# Fitting an antibody to a charged helical surface

How does an antibody grip a surface where opposite charges sit side by side and water competes for every hydrogen bond? That is the problem posed by this site on an XRE family transcriptional regulator from Conexibacter. Its helices carry arginines and glutamates, while the adjoining loops offer backbone groups and small nonpolar patches.

The target sequence: MAEPLHRERRALAIAVRELRARRALKQEEVGEAAGLGRNYLTTLESGRTNPSFDALVRIASGLGVPLSELTRIYEERLDD

The starting antibody Fv: VH: QVQLVQSGAEVKKPGSSVKVSCKASGYTSTNYTISWVRQAPGQGLEYLGIINMKSGNTNYNEKFKGRVTITADKSTSTAYMELSSLRSEDTAVYYCARDELIPYNNYIELEVWGQGTMVTVSS VL: DVVMTQSPLSLPVTLGQPASISCRSSQSLVNGEGISILYWFQQRPGQSPRRLIYKASNRASGVPDRFSGSGSGTDFTLKISRVEAEDVGVYYCMQSLYFPPTFGQGTKLEIK

Predicted complex (target, then binder):
Amino acid sequence: MAEPLHRERRALAIAVRELRARRALKQEEVGEAAGLGRNYLTTLESGRTNPSFDALVRIASGLGVPLSELTRIYEERLDD
Amino acid sequence: QVQLVQSGAEVKKPGSSVKVSCKASGYTSTNYTISWVRQAPGQGLEYLGIINMKSGNTNYNEKFKGRVTITADKSTSTAYMELSSLRSEDTAVYYCARDELIPYNNYIELEVWGQGTMVTVSS
Amino acid sequence: DVVMTQSPLSLPVTLGQPASISCRSSQSLVNGEGISILYWFQQRPGQSPRRLIYKASNRASGVPDRFSGSGSGTDFTLKISRVEAEDVGVYYCMQSLYFPPTFGQGTKLEIK
């Protein structure tokens, strides 16, 4: 069977990285701003974590965008 | 009120490097980014990269991969852009531009521009 | 990279007449909130660029109300209702929804 959520986790990692890049933010800055700890984004951006809905909301806020923008980029990268 | 003052014009030989400075002055947030944009004579605008002045983190246009380095000195509110392995095609005016980081706006908007620094690369 | 295409590239205008500059992007510039992440800059002769319009239709501080931006998605327009001598220069559109930000080729506005 296909590896569950590998494509999805990679797309999310890319979306977060792209949004972080707009303001040249470090991973630990976003993780701290989101209340998720300094290392959370390192693990997420490696493609090895599937965050909860609450974590996604917090990540979007820490990136300075609404969740709708995070999910828009995520869906674009799923289709790549 | 906020001003960006850049270092003076430079003349360089091919294969060398140039480092341009951009100092922010006036009332300003300490939480801002500096972008670098260039314009060859008679040509349009080309984006080089960005630095977050608080963290020192950067992001670069892939086109300049390995040749551009952007740094910051937070104590003097100064950003630097260094371009290496210069070619005649790098002859341009180099601009810095600033964006204040505010909640709910994470876009590069290039709100305030420096006066530009002419860099001439000639043999 | 997102390709930005301006039209016309050269725009001679009689003083007091309207001017219109088109900008087209190779992909949609609409973000998750329905806002088009498109900017207009003016570069007067010998000067640095100056931001005129942000997010497609909002005038930047100090920009006269004869300048207006419109459009959404992939097609955008900058209008000058009555051109003045001080409006001479090159106008650029820029997108920053996708990194790197990219610019149109520029439109040189001249008084004929």

All structures and binding effects here are computed, not measured, and may be mistaken. Numbering runs sequentially along each chain, and antibody residues are marked heavy or light. Each mutant is compared with the baseline, the best design so far.

## 1. Heavy N59I + light G32S

This pair is predicted to bind more tightly and becomes the baseline. Heavy N59, in CDR-H2, only grazes target A21 and A24, whereas isoleucine packs against both. In CDR-L1, light G32 bonds to target S68 and E69 through its backbone, and serine brings side-chain hydrogen bonds to each. Either edit could supply the gain.

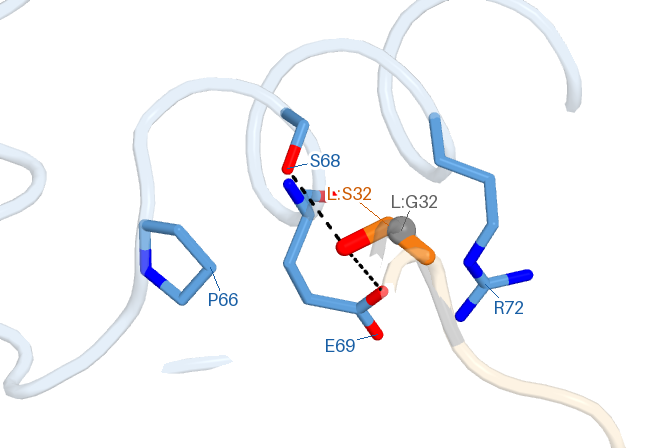
Light G32S by target S68, E69 and R72, with the old residue gray, the new orange and the target blue. Only one of the repeated predictions is pictured each time, with dashes for its possible hydrogen bonds; the description keeps to bonds found in a majority of the models.

## 2. Heavy I59N + light Y98E

The calculation strongly disfavors this mutant. Light Y98, in CDR-L3, hydrogen-bonds to target R72 and E76. Glutamate finds a salt bridge with target R77 but sits near E18 and E76, where repulsion may outweigh it. Heavy I59N also trades its alanine packing for a bond to the target A21 backbone.

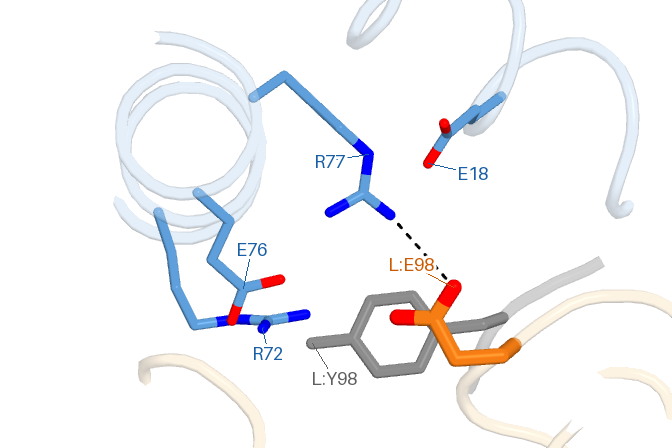
Light Y98E among target E18, R72, E76 and R77.

## 3. Heavy I108W + light S32W

By the model, this pair is much less likely to bind, and no reliable pose emerges. In the baseline, heavy I108 in CDR-H3 brushes target R22, and light S32 fits against target S68 and E69. Tryptophan may be too bulky at either spot.

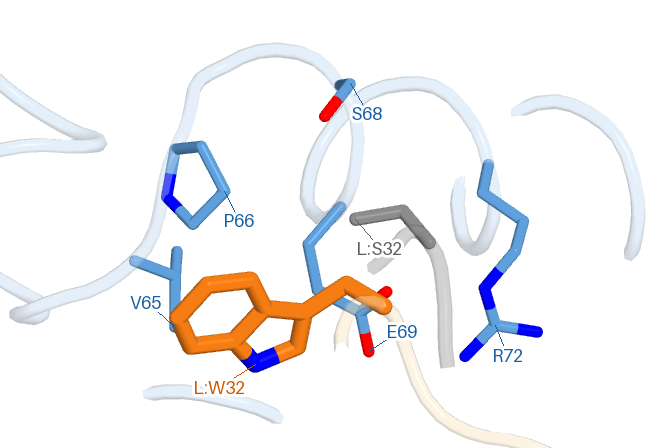
Light S32W beside target P66, S68 and E69.

## 4. Heavy N52F

Predicted binding is far weaker. Heavy N52, in CDR-H2, hydrogen-bonds to the target R23 backbone and rests against A24. The mutant cannot be placed with confidence, but a phenyl ring cannot make that bond, suggesting that a compact polar group matters here.

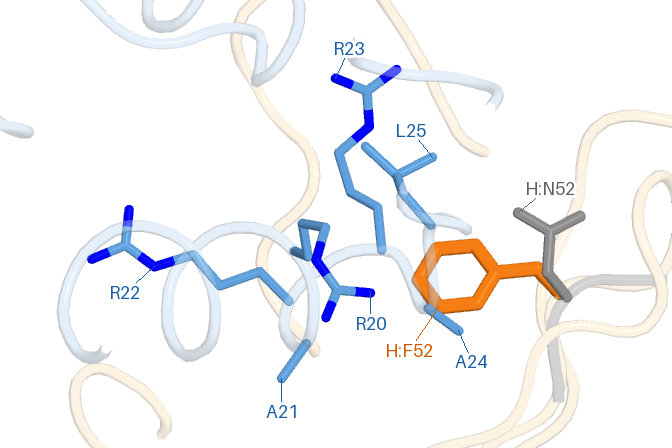
Heavy N52F overlaid on the baseline pose, near target R23 and A24.

## 5. Heavy N57I + light L97Y

This combination is heavily disfavored by the calculation, which leaves its pose uncertain. Isoleucine removes the heavy N57 amide that bonds to the backbone of target A24 and L25. Tyrosine enlarges light L97, which lies against target R72. Either could be responsible.

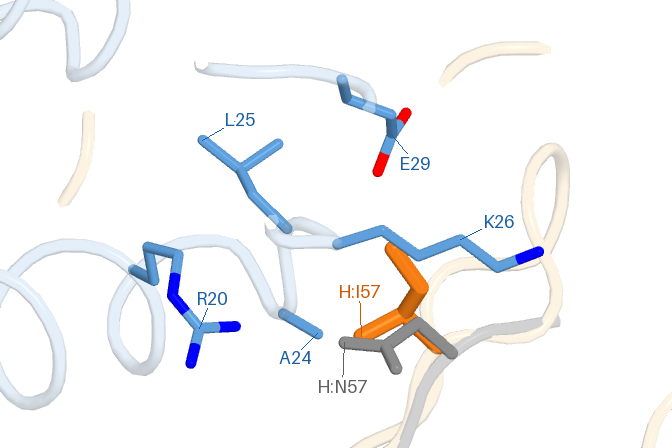
Heavy N57I overlaid on the baseline pose, beside target A24, L25 and K26.

## 6. Heavy N106Y + light Y98R

The model finds this mutant far less likely to bind and offers no dependable structure. Heavy N106, in CDR-H3, bonds to the target G64 backbone, where a ring may not fit. Light Y98R puts a positive charge on a partner of target R72, possibly repelling it.

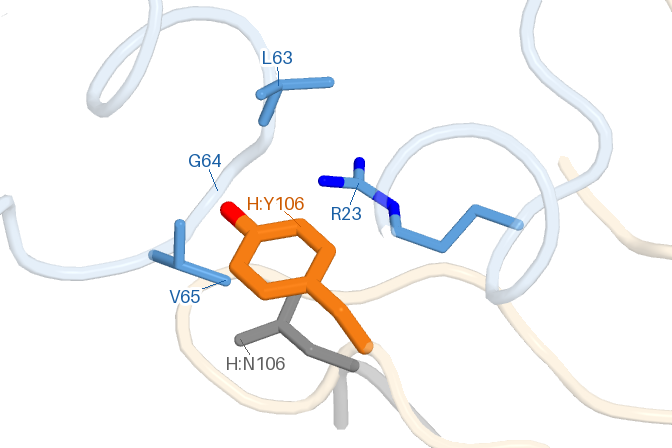
Heavy N106Y overlaid on the baseline pose, near target R23 and G64.

## 7. Heavy G56D + heavy N57G

The calculation favors these CDR-H2 edits, and both join the baseline. The contacts do not explain why: heavy N57 gives up its bonds to the target backbone, and the new residues only skim target K26, with the glycine also near A24. Aspartate might attract that lysine from a distance, or moving the glycine might relax the loop.

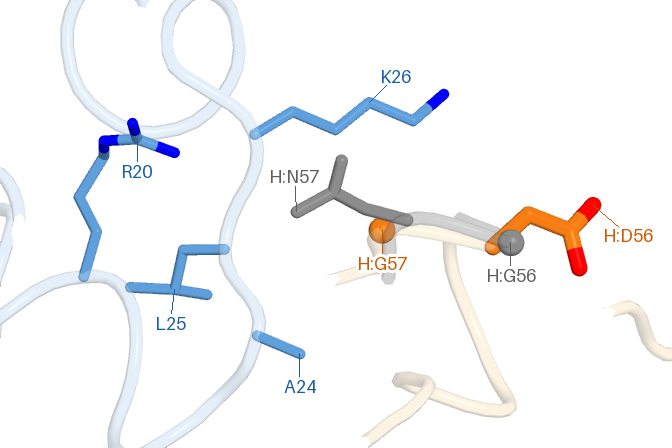
Heavy G56D + heavy N57G beside target A24, L25 and K26.

## 8. Heavy G57A

This mutant is predicted to bind much more weakly. Alanine packs against target K26, which glycine hardly reaches, while heavy T33 loses contact with target R23. Size alone is a poor explanation, since asparagine fits here in earlier designs. Perhaps the loop needs a backbone shape that glycine and asparagine adopt more easily than alanine.

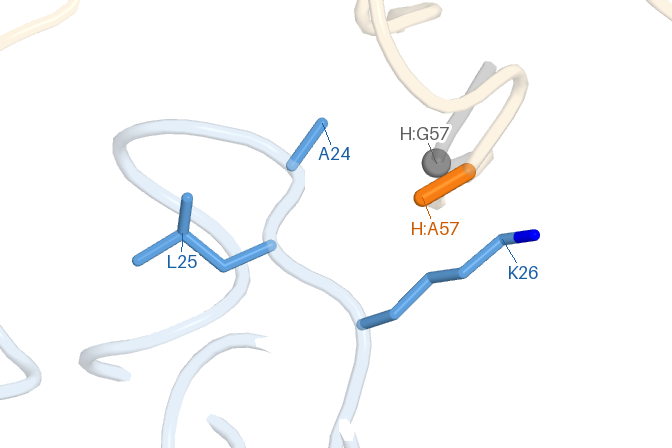
Heavy G57A next to target A24, L25 and K26.

## 9. Heavy I59N + light S32G

Restoring these starting residues makes binding less likely, by the model. The serine's side-chain bonds to target S68 and E69 disappear. Heavy N59 still contacts target A21, but heavy I50 and light F99 lose their packing on target A24 and A21, respectively. The baseline pair may therefore help seat other residues too.

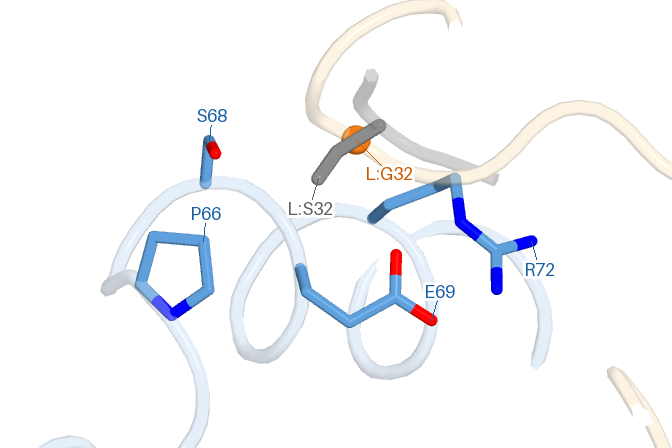
Light S32G beside target S68 and E69.

## 10. Heavy S55H + heavy N106K

Predicted binding falls sharply, with no trustworthy pose. In this baseline, heavy S55 hydrogen-bonds to target E29, and heavy N106 to target R23 and the G64 backbone. Histidine may crowd the first site, while lysine would bring like charge toward the arginine.

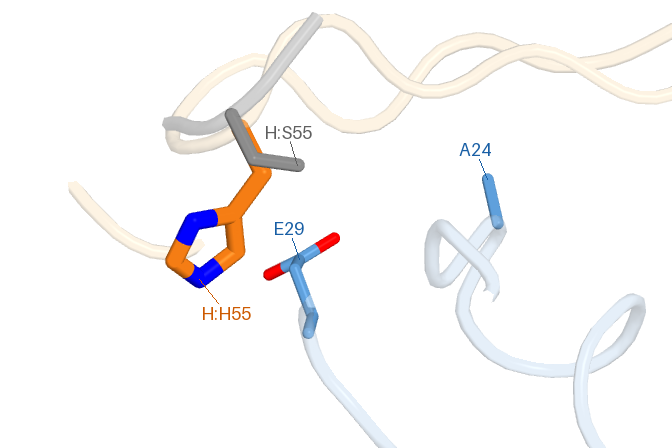
Heavy S55H overlaid on the baseline pose, near target A24 and E29.

## 11. Light L97K

The calculation strongly disfavors this CDR-L3 edit. The backbone bond to target R22 survives, but leucine's packing against target R72 is lost and lysine lands near target R77. The antibody shifts, and several heavy-chain contacts break. Charge repulsion is a plausible cause.

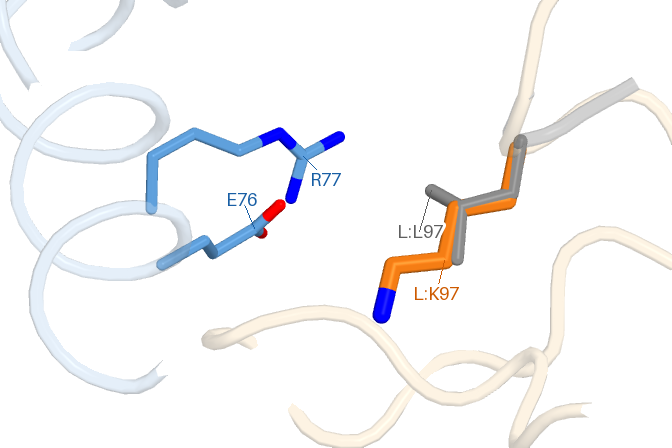
Light L97K near target E76 and R77, with the old binder overlaid on the new pose.

## 12. Heavy G57Y + light Y98H

This mutant is much less likely to bind, according to the model, and its placement is unresolved. Tyrosine may strain the loop at heavy G57, as suspected for alanine. Histidine is shorter than light Y98 and may miss its bonds to target R72 and E76.

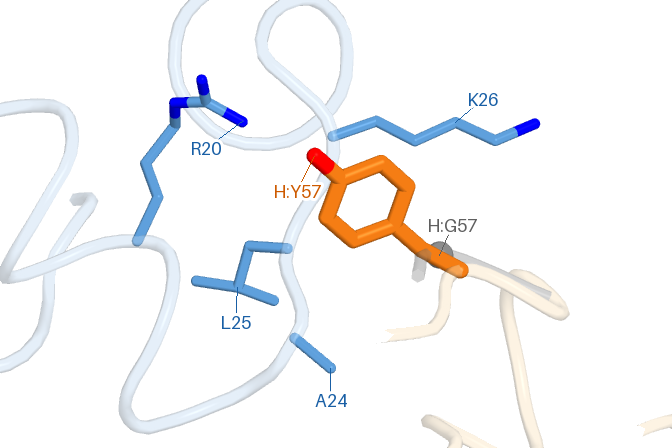
Heavy G57Y beside target R20, A24 and K26.

## 13. Heavy I59L

The leucine mutant is predicted to bind far more weakly. Both isomers pack against target A21, so the contacts leave the drop unexplained. Isoleucine branches closer to the backbone, and that shape may matter beyond simple hydrophobicity.

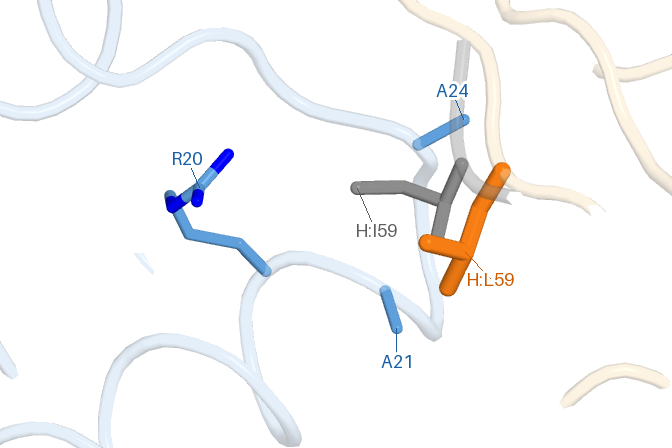
Heavy I59L near target R20, A21 and A24.

## 14. Heavy I108V

Predicted binding is essentially unchanged, and the baseline keeps isoleucine. The shorter valine loosens contact with target R22, while packing appears elsewhere, including heavy I59 against target A24. These changes may cancel out.

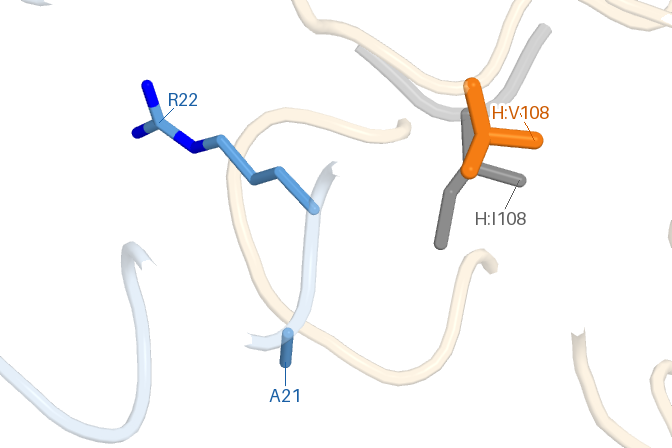
Heavy I108V beside target A21 and R22.

## 15. Light S32G + light Y98E

The pair is strongly disfavored by the calculation and yields no convincing complex. It removes the hydroxyl that bonds to target S68 and E69, along with the tyrosine that bonds to target R72 and E76. Both edits appear in earlier disfavored pairs, but neither is tested alone.

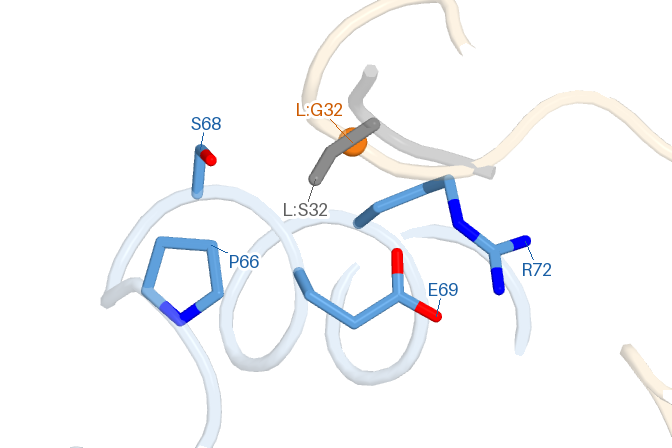
Light S32G near target P66, S68, E69 and R72.

## 16. Heavy N106D

This mutant is predicted to bind more weakly. Aspartate forms a salt bridge with target R23 but loses asparagine's hydrogen bond to the target G64 backbone. An amide can donate a hydrogen bond and a carboxylate cannot, so the added attraction may not repay that loss and the cost of shedding water.

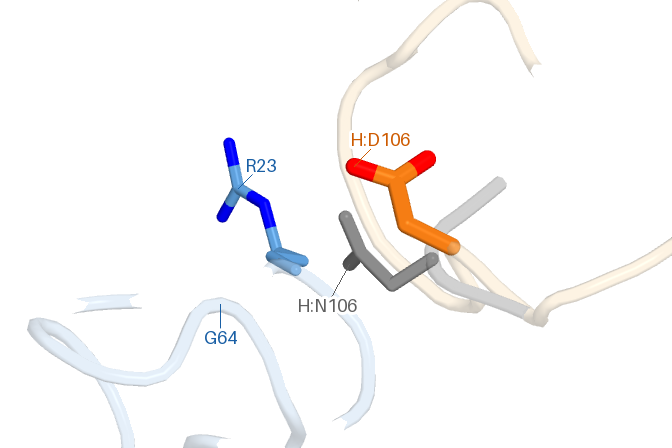
Heavy N106D with target R23 and G64.

## 17. Heavy P103S

The model finds this CDR-H3 mutant more likely to bind, and it becomes the baseline. Proline makes no lasting target contact, whereas serine bonds to target R23 through its own backbone. Next door, heavy Y104 gains packing against target G64, V65 and P66. Removing the proline ring probably lets the loop settle differently.

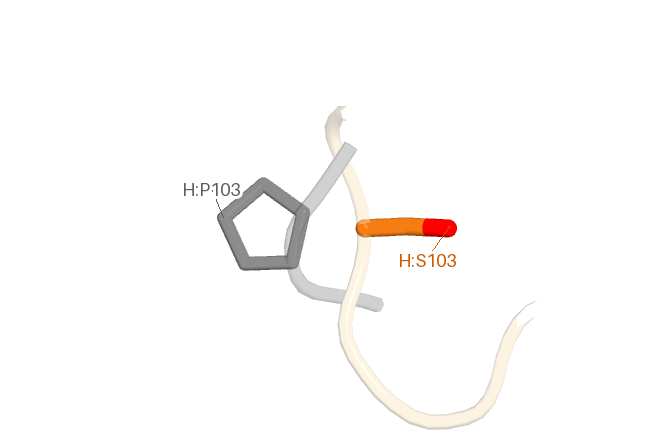
Heavy P103S, with no target residue close enough to be drawn.

## 18. Heavy Y107E + light Y98R

Binding is predicted to be much weaker, and the model settles on no clear pose. Heavy Y107 packs against and hydrogen-bonds to target R22, while light Y98 bonds to target R72. Glutamate could pair with arginine but sacrifices the ring's packing, and light R98 may repel its target neighbor.

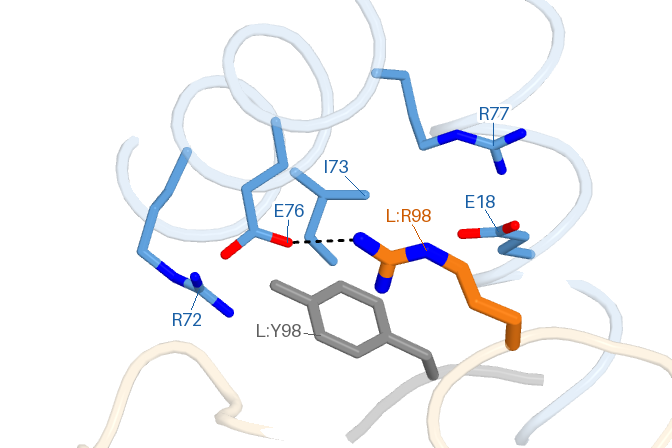
Light Y98R among target E18, R72, E76 and R77.

## The final design

The best design is mutant 17, carrying heavy G56D + N57G + N59I + P103S and light G32S. It is predicted to bind far more tightly than the start, with a confidently modelled interface.

Its sequence: VH: QVQLVQSGAEVKKPGSSVKVSCKASGYTSTNYTISWVRQAPGQGLEYLGIINMKSDGTIYNEKFKGRVTITADKSTSTAYMELSSLRSEDTAVYYCARDELISYNNYIELEVWGQGTMVTVSS VL: DVVMTQSPLSLPVTLGQPASISCRSSQSLVNSEGISILYWFQQRPGQSPRRLIYKASNRASGVPDRFSGSGSGTDFTLKISRVEAEDVGVYYCMQSLYFPPTFGQGTKLEIK

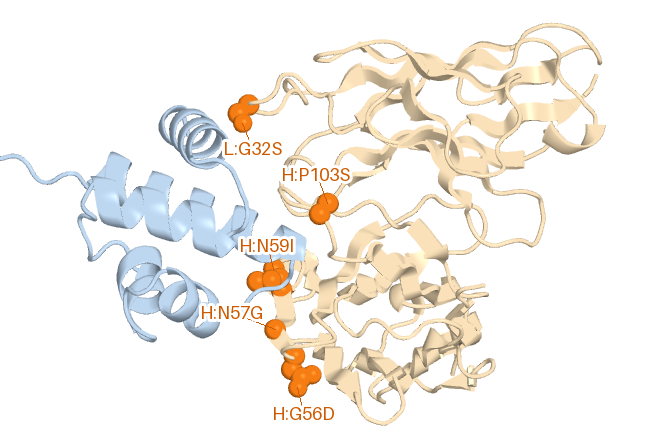
The final complex, with the target pale blue, the antibody pale orange and side chains that differ from the start as orange spheres.

## What this target wants

The predictions favor nonpolar packing on the target's alanines: heavy I59 and light F99 against A21, and heavy I50 against A24. Shape seems to count, since leucine is a poor substitute for heavy I59.

The target's arginines are held by uncharged residues that pack or hydrogen-bond. Heavy Y107 and I108 meet target R22, heavy T33, L101 and N106 meet target R23, and light L97 and Y98 meet target R72.

Small polar side chains suit the other anchors, with heavy N52 at the target R23 backbone, heavy S55 at target E29, and light S32 at target S68 and E69. Within the loops, the calculation prefers heavy D56 with G57, and heavy S103, which appears to help heavy Y104 lie along target G64 to P66.

The predictions argue against enlarging heavy G57 or the compact polar anchors, and against adding charge at heavy N106, light L97 or light Y98, although some of that evidence comes only from paired edits. On this surface, a modelled salt bridge is no guarantee of tighter predicted binding.